Researcher: The target is a bacterial DUF2203 domain-containing protein: MSDPGFFPPRIFSLDEAEALLPQLRPILNVLSRARTQQAEAQRELSERYHGGRGNGHPVPGGELDRLHGAMDQAQEHIQESVAAITGLGCELKDPDRGMVDFRTVRDGRVVYLCWLMEEPRILFWHDLDGGFAGRQPL

The starting design is a 63-residue minibinder: MSIEAALEELVKSGAPSKGTSKILSELYEALNDDDDDDDDDDDGITFEELSSLFFYYWWKLFA

This is the structural model for those sequences.
């Protein structure tokens, strides 16, 4: 048995993890919107740099500054959301699926309770190395 | 220095989110200024691709 005293992972009961879902949902929604904003800003900036170059029509400087600000603001929201999730002691495993794992003990072993944001409650678990593909019903 | 190495260093420097987009745009401009030499088969990275690679490295280090 390893001693995890140097990375103090929180161990959850099912009830403790379930109690966090109302806090996690708004954080994951902010994260999702911020990732969409980041992708939009990336594409728009790419269009302005690629489409506006070489034909002699300068892009207005205020528009570029606004897009750069939007991209940076989106990254700031992403960073804050990730920090908030890890600060609750759970692990964000897949932001696109909204997948959050909670360490728990099952039959004397540490495994993950696994929740997707679209699911109404925690219904699955998997081994620490199993990921989404290894999900099994509780 | 490769693009990947430069981006990884930028992420590791702990650069705050403020100003990162402008730094990426300056790197993008520098990469496209090198296009007028004998390196045209490496051309064509877009700003979207460059910034996505940066955010990919950020995600690897901090998630």

How does it sit?

Modeller: Its second and third helices lie against a mostly helical face of the target. On the second, Ser17, Gly19, Ser21, Lys22, Ser25 and Tyr28 meet the target around Tyr49, His68 and Asp72. On the third, Phe47, Phe55, Trp58 and Trp59 stretch from the target's Leu45 to its Val82 and Pro95, while Glu48, Ser51 and Ser52 hydrogen-bond to its Gln42. Every structure and verdict here is computed, with no affinity measured.

Researcher: Binder Phe47 rests against the target's Leu45, Ser46, Tyr49 and Met71, and Phe55 against its Gln38, Gln42, Met71 and Gln75. Will binding be looser with alanine in place of Phe47 and histidine in place of Phe55?

Modeller: Yes, far looser in the prediction, with no reliable placement. Losing one ring and making the other polar probably removes too much hydrophobic contact.

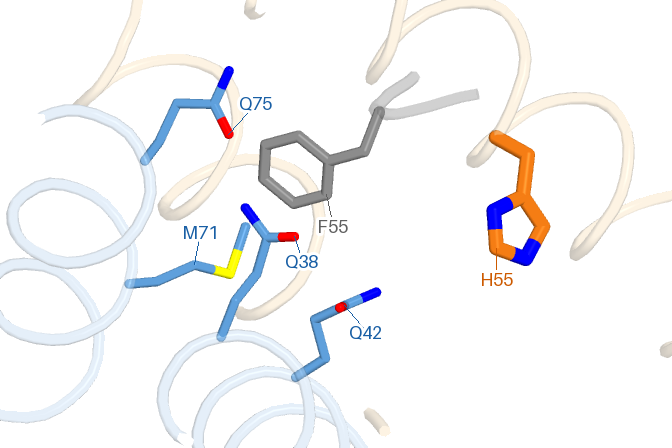
Histidine (orange) in place of Phe55 (gray), overlaid on the earlier pose, with target Gln38, Gln42, Met71 and Gln75 (blue). Dashes in these pictures mark polar contacts in a single prediction; some don't hold up in repeat predictions, and the text doesn't count them.

Researcher: Binder Asn32 grazes target Arg53, and Phe62 grazes target Val82. How do glutamine in place of Asn32 and tyrosine in place of Phe62 compare with the start?

Modeller: They are predicted to bind better, and this mutant becomes the parent sequence. Both contacts stay faint, leaving the gain unexplained.

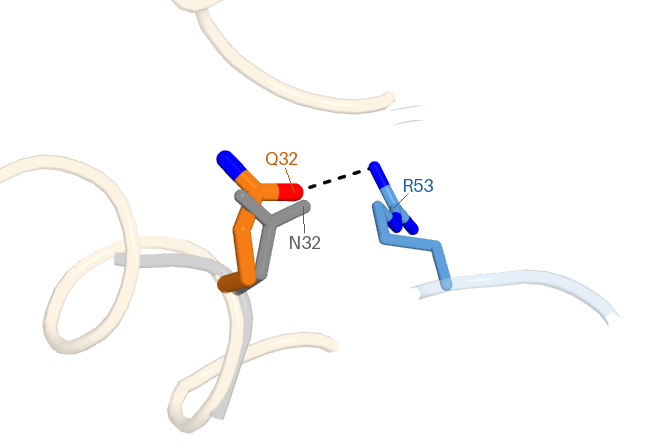
Glutamine in place of Asn32, with target Arg53.

Researcher: Binder Thr46, in a loop, brushes target Ser46, and Glu48 has backbone hydrogen bonds with target Gln42 and Ser46. Claim: valine in place of Thr46 with lysine in place of Glu48 binds better.

Modeller: Disagree; predicted binding is far worse, and the pose uncertain. Threonine and glutamate may stabilize the start of the third helix, or lysine may be repelled by target Arg43.

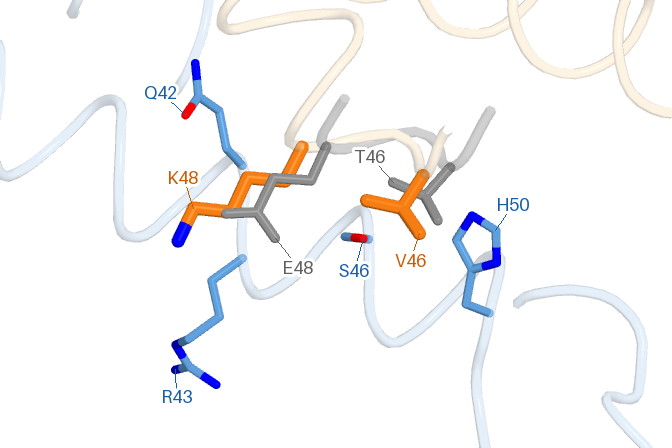
Valine in place of Thr46 and lysine in place of Glu48, with target Gln42, Arg43 and Ser46.

Researcher: Binder Leu24 only skims target Met71, which Phe47 also contacts. Does tryptophan in place of Leu24 with isoleucine in place of Phe47 make a stronger binder?

Modeller: No, a much weaker one by prediction, without a dependable pose. Tryptophan may crowd the helices, and isoleucine may cover less than the ring did.

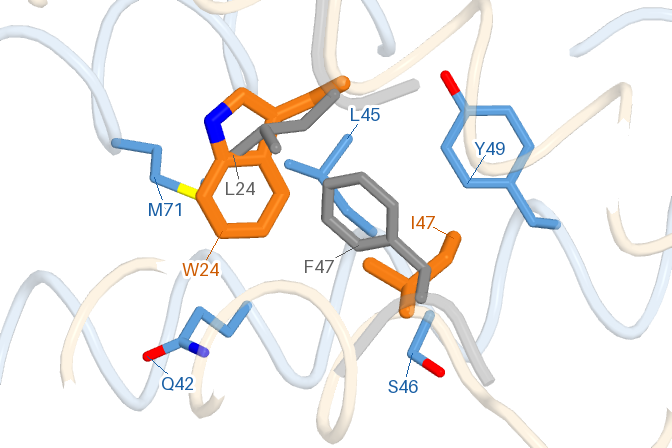
Tryptophan in place of Leu24 and isoleucine in place of Phe47, overlaid on the earlier pose, with target Leu45, Tyr49 and Met71.

Researcher: Binder Trp58 lies against target Ile78, Gln79 and Val82. Up, down or flat for isoleucine in place of Trp58?

Modeller: Sharply down in the model, which cannot settle on a complex. Isoleucine is hydrophobic too, so this patch probably needs the breadth of the indole ring.

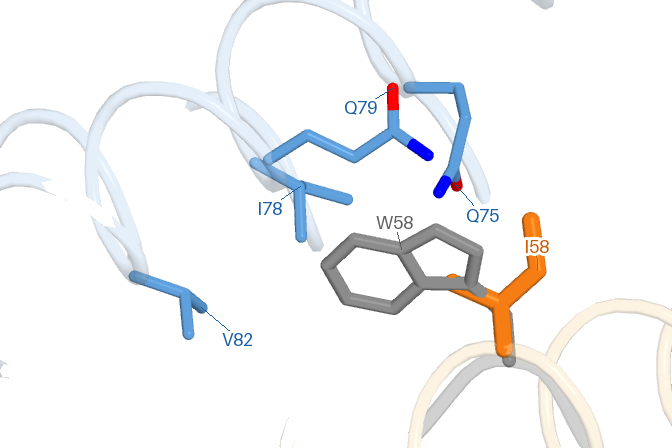
Isoleucine in place of Trp58, with target Ile78, Gln79 and Val82.

Researcher: Binder Phe47 covers the target's Leu45 patch, and Ser51 hydrogen-bonds to its Gln42. Assess whether valine in place of Phe47 with glycine in place of Ser51 damages binding.

Modeller: It does; predicted binding suffers. Val47 meets target Ser46, Tyr49 and His50 and makes backbone hydrogen bonds, but loses Leu45 and Met71, perhaps for lack of reach. Gly51 hardly meets Gln42.

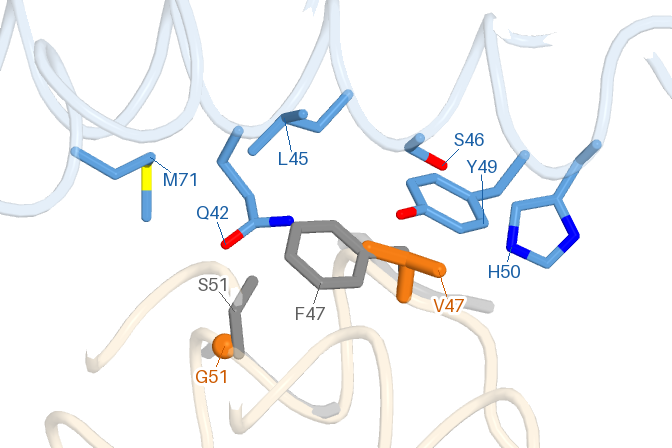
Valine in place of Phe47 and glycine in place of Ser51, with target Gln42, Leu45, Tyr49 and Met71.

Researcher: Take binder Phe47 on that patch again, and Glu48, bonded to target Gln42 and Ser46. Will binding be looser with methionine in place of Phe47 and tyrosine in place of Glu48?

Modeller: Yes, it is predicted to be looser. Met47 keeps target Leu45 and Ser46 but loses Tyr49 and Met71, and Tyr48 leans on Gln42 without the backbone bonds. Either loss could matter.

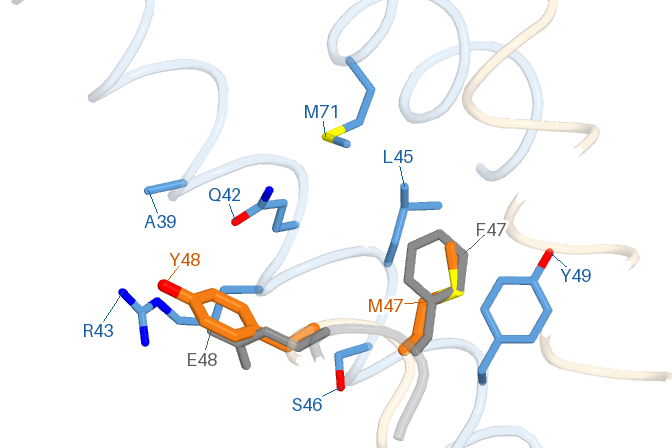
Methionine in place of Phe47 and tyrosine in place of Glu48, with target Gln42, Leu45, Ser46 and Tyr49.

Researcher: How does valine in place of Phe47 alone, at the target's Leu45 and Met71, compare with the parent sequence?

Modeller: It is predicted to bind far worse, with no trustworthy pose. That isolates the value of the ring. It also suggests Gly51 softened the loss earlier, perhaps by letting the helix settle differently.

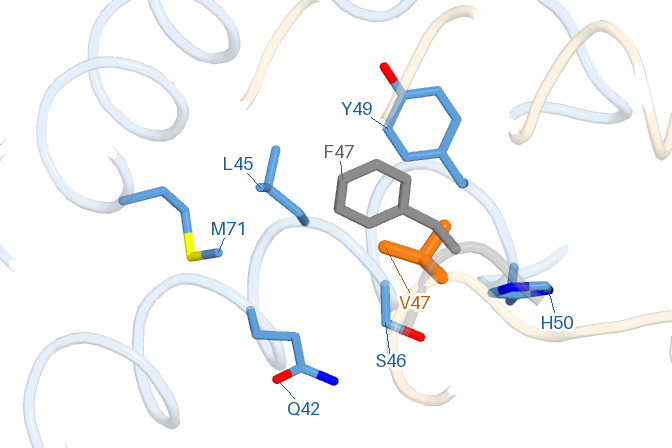
Valine in place of Phe47, with target Leu45, Tyr49 and Met71.

Researcher: Binder Lys18 brushes target Asp72, and the terminal Ala63 touches target Val82. Claim: arginine in place of Lys18 with arginine in place of Ala63 binds better.

Modeller: Disagree; predicted binding is about equal, so the parent sequence stays. Each arginine only grazes the same target residue, so the charges apparently find little to do.

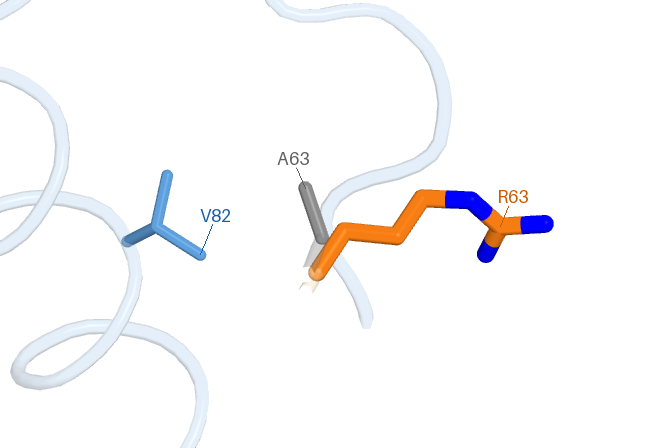
Arginine in place of Ala63, with target Val82.

Researcher: Binder Gly19 has a backbone hydrogen bond with target Asp72, and Tyr28 lies against target Tyr49. Does leucine in place of Gly19 with glutamine in place of Tyr28 bind more strongly?

Modeller: No, it is modelled as far weaker, with no credible placement. The lost aromatic pairing is a plausible cause, though leucine may contribute.

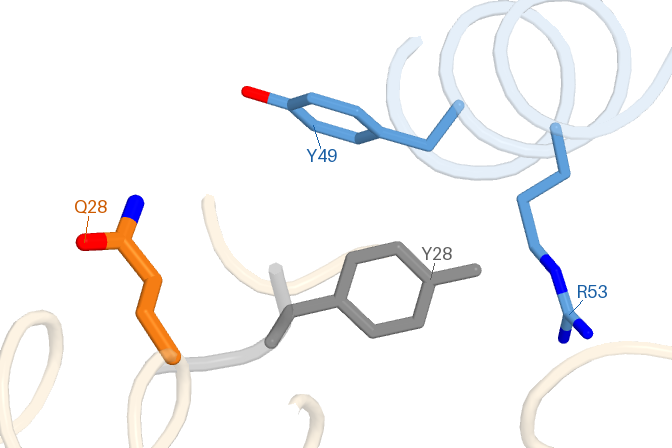
Glutamine in place of Tyr28, overlaid on the earlier pose, with target Tyr49 and Arg53.

Researcher: Binder Ser21 nestles against target His68 and Met71, with hydrogen bonds to His68 and Asp72. Up, down or flat for asparagine in place of Ser21?

Modeller: Far down by prediction, and the pose becomes unreliable. Asparagine can hydrogen-bond too, so its size or geometry probably misfits this close approach.

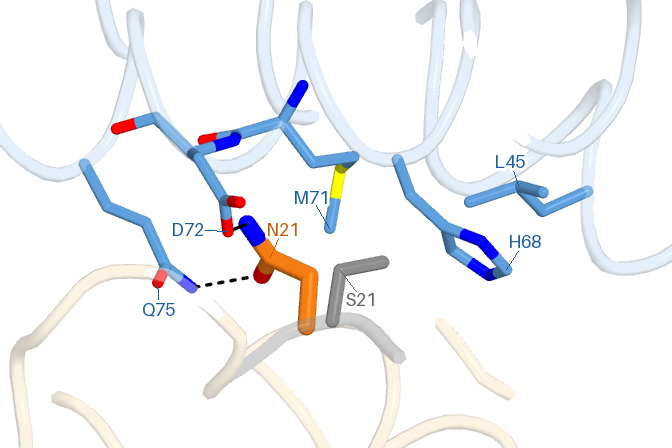
Asparagine in place of Ser21, with target His68, Met71 and Asp72.

Researcher: Binder Ser17 hydrogen-bonds to the target's Asp72 backbone and touches its Gln75 and Glu76; the loop's Asp43 has no lasting contact. Assess whether valine in place of Ser17 with glutamate in place of Asp43 damages binding.

Modeller: It doesn't; predicted binding is stable, and the parent sequence stays. Val17 keeps Gln75 and Glu76 while Glu43 stays clear, so that hydrogen bond seems dispensable in this pose.

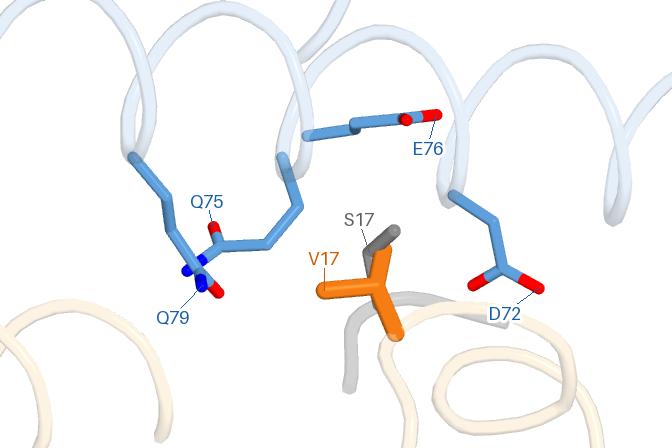
Valine in place of Ser17, with target Asp72, Gln75 and Glu76.

Researcher: Binder Glu48 has those backbone bonds with target Gln42 and Ser46. Will aspartate in place of Glu48 loosen binding?

Modeller: No, it is predicted to be about as tight, and is not carried forward. Asp48 keeps the charge and backbone bonds. It adds a hydrogen bond to Gln42 while binder Ser51 loses its own, perhaps an even trade.

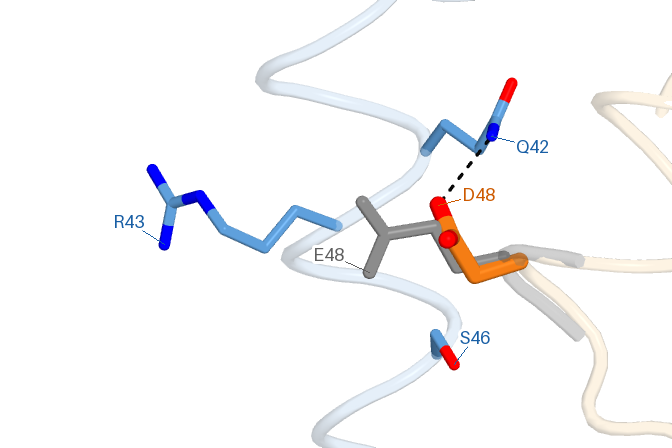
Aspartate in place of Glu48, with target Gln42, Arg43 and Ser46.

Researcher: Binder Tyr28 meets target Tyr49, and Phe55 sits among target Gln38, Gln42, Met71 and Gln75. How do asparagine in place of Tyr28 and tryptophan in place of Phe55 compare with the parent sequence?

Modeller: Predicted binding is far worse, with no settled pose. Asparagine gives up the aromatic contact and tryptophan may be too bulky, but their effects cannot be separated.

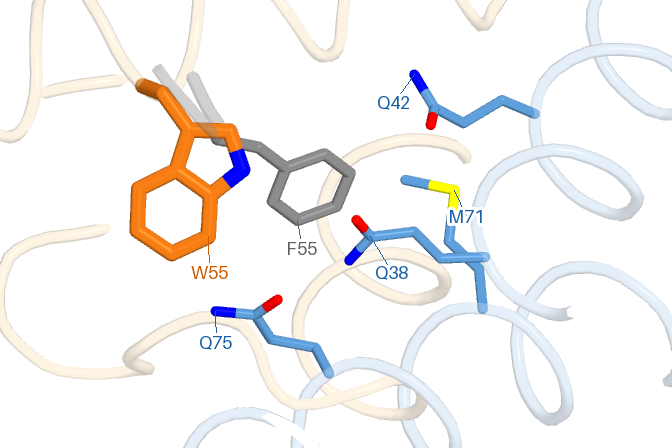
Tryptophan in place of Phe55, overlaid on the earlier pose, with target Gln38, Gln42, Met71 and Gln75.

Researcher: Binder Ala63 touches target Val82. Claim: valine in place of Ala63 makes a better binder.

Modeller: Agree, it is predicted to bind better, and becomes the parent sequence. Val63 rests on Val82, which binder Trp58 now leaves. A larger nonpolar side chain probably covers this spot better than alanine or charged arginine.

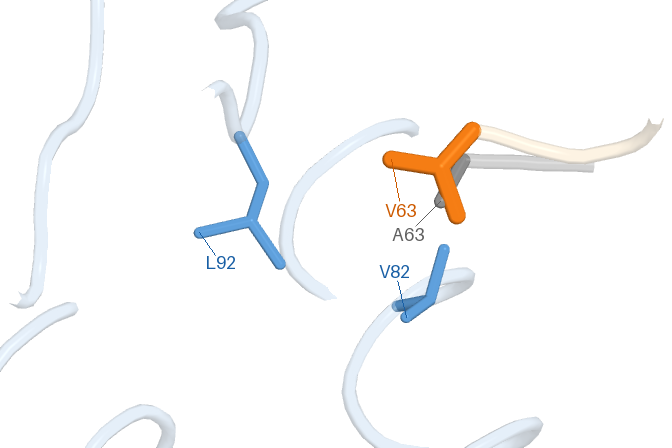
Valine in place of Ala63, with target Val82 and Leu92.

Researcher: Binder Gly19 has its backbone bond with target Asp72, which Thr20 grazes. Does glutamine in place of Gly19 with isoleucine in place of Thr20 bind more strongly?

Modeller: Yes, much more strongly in the prediction, and this becomes the parent sequence. Neither new residue keeps a steady target contact. The pose shifts, and binder Ser17 takes over Ser21's hydrogen bond to target His68 and meets Met71. The effect looks indirect, perhaps because both replacements suit a helix better.

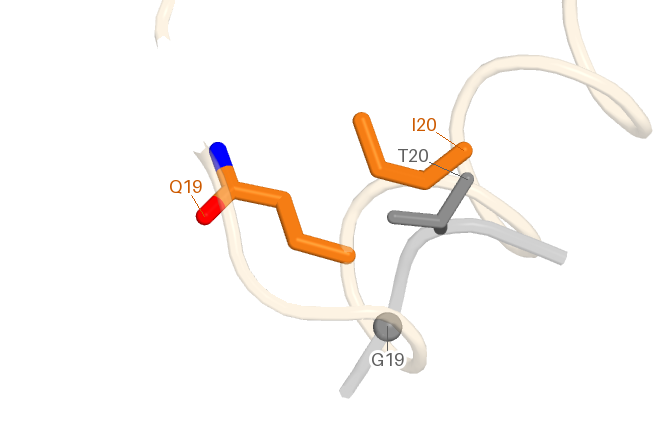
Glutamine in place of Gly19 and isoleucine in place of Thr20, with the old binder overlaid on the new pose.

Researcher: Binder Ser17 now bonds to target His68 and Asp72, while Lys22 has no lasting contact. Up, down or flat for proline in place of Ser17 with arginine in place of Lys22?

Modeller: Down, by prediction. The pose shifts, with Pro17 at target Gln75 and Glu76 and Ser21 back at His68. Arg22 gains a salt bridge with target Asp65, but that apparently cannot offset the change. Proline lacks serine's hydroxyl and backbone NH.

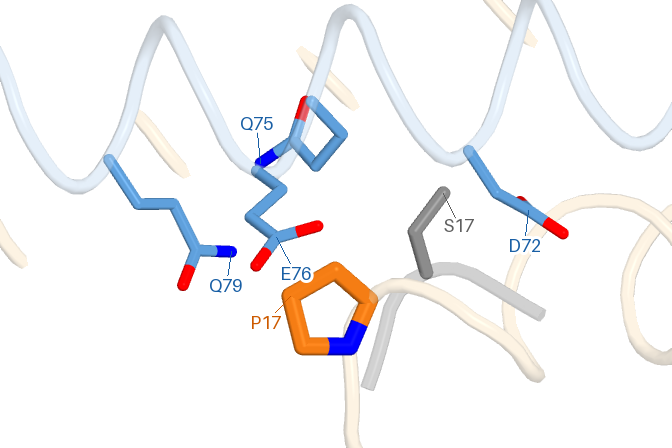
Proline in place of Ser17, with the old binder overlaid on the new pose and target Asp72, Gln75 and Glu76.

Researcher: Binder Ile20 has no steady contact, and Val63 rests on target Val82. Assess whether threonine in place of Ile20 with alanine in place of Val63 damages binding.

Modeller: It does; predicted binding suffers badly. Thr20 only grazes target Asp72, Ala63 only grazes Val82, and Ser21 displaces Ser17 at target His68. Gln19 is still present, so it seems unable to hold the shifted pose alone.

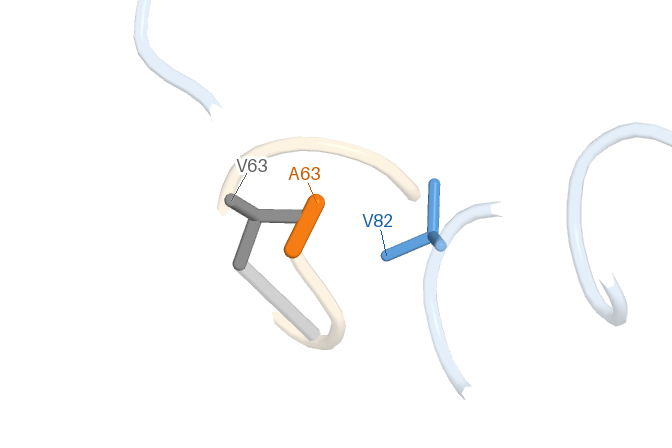
Alanine in place of Val63, with the old binder overlaid on the new pose and target Val82.

Researcher: Binder Lys18 lies against target His68, and Ser25 hydrogen-bonds to target His50. Will binding be looser with glycine in place of Lys18 and alanine in place of Ser25?

Modeller: Yes, looser in the model. The pose shifts: Gly18 brushes target Asp72, Ala25 meets target Tyr49, and Ser17 leaves His68. Losing the contacts with both histidines probably matters, and glycine may loosen the helix.

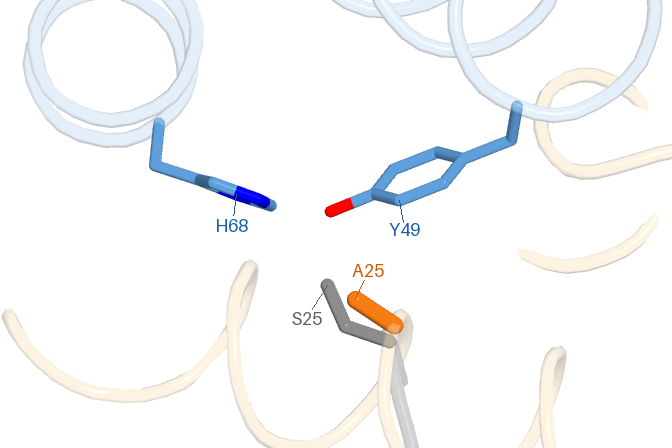
Alanine in place of Ser25, with the old binder overlaid on the new pose and target Tyr49 and His68.

Researcher: Which design comes out best?

Modeller: The one carrying Gln19, Ile20, Gln32, Tyr62 and Val63, predicted to bind far better than the start, with a confident interface: MSIEAALEELVKSGAPSKQISKILSELYEALQDDDDDDDDDDDGITFEELSSLFFYYWWKLYV

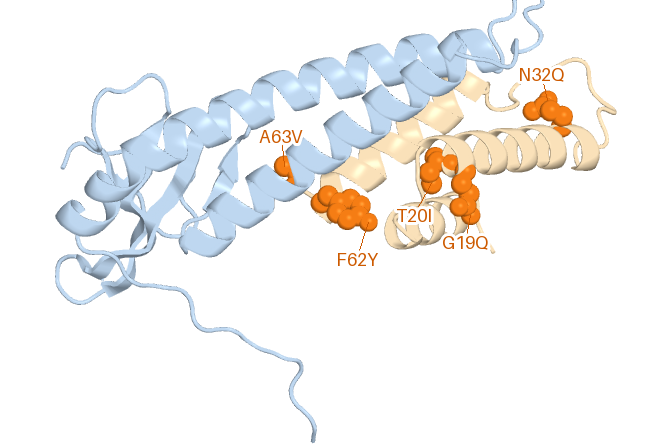
The final complex, target pale blue and binder pale orange, with side chains that differ from the start as orange spheres.

Researcher: What does this target want from a binder?

Modeller: The predictions favor broad aromatics on the third helix: Phe47 against target Tyr49 and His50, and Trp58 against Ile78 and Gln79. Phe55 by target Met71 belongs with them, though it only changes alongside other replacements, as does the untested neighbor Trp59 by its contacts with Ile78 and Pro95. They also favor nonpolar Val63 at target Val82, and tolerate either acidic residue at binder position 48.

On the second helix, they favor small hydroxyl side chains, with Ser17 at target His68, Ser21 at Tyr49 and Ser25 at His50, where the Tyr28 ring also rests. Gln19 with Ile20 appears to support that arrangement indirectly. They argue against aliphatic replacements for Phe47 or Trp58, asparagine at binder position 21, and, less certainly, proline at 17 or lysine at 48.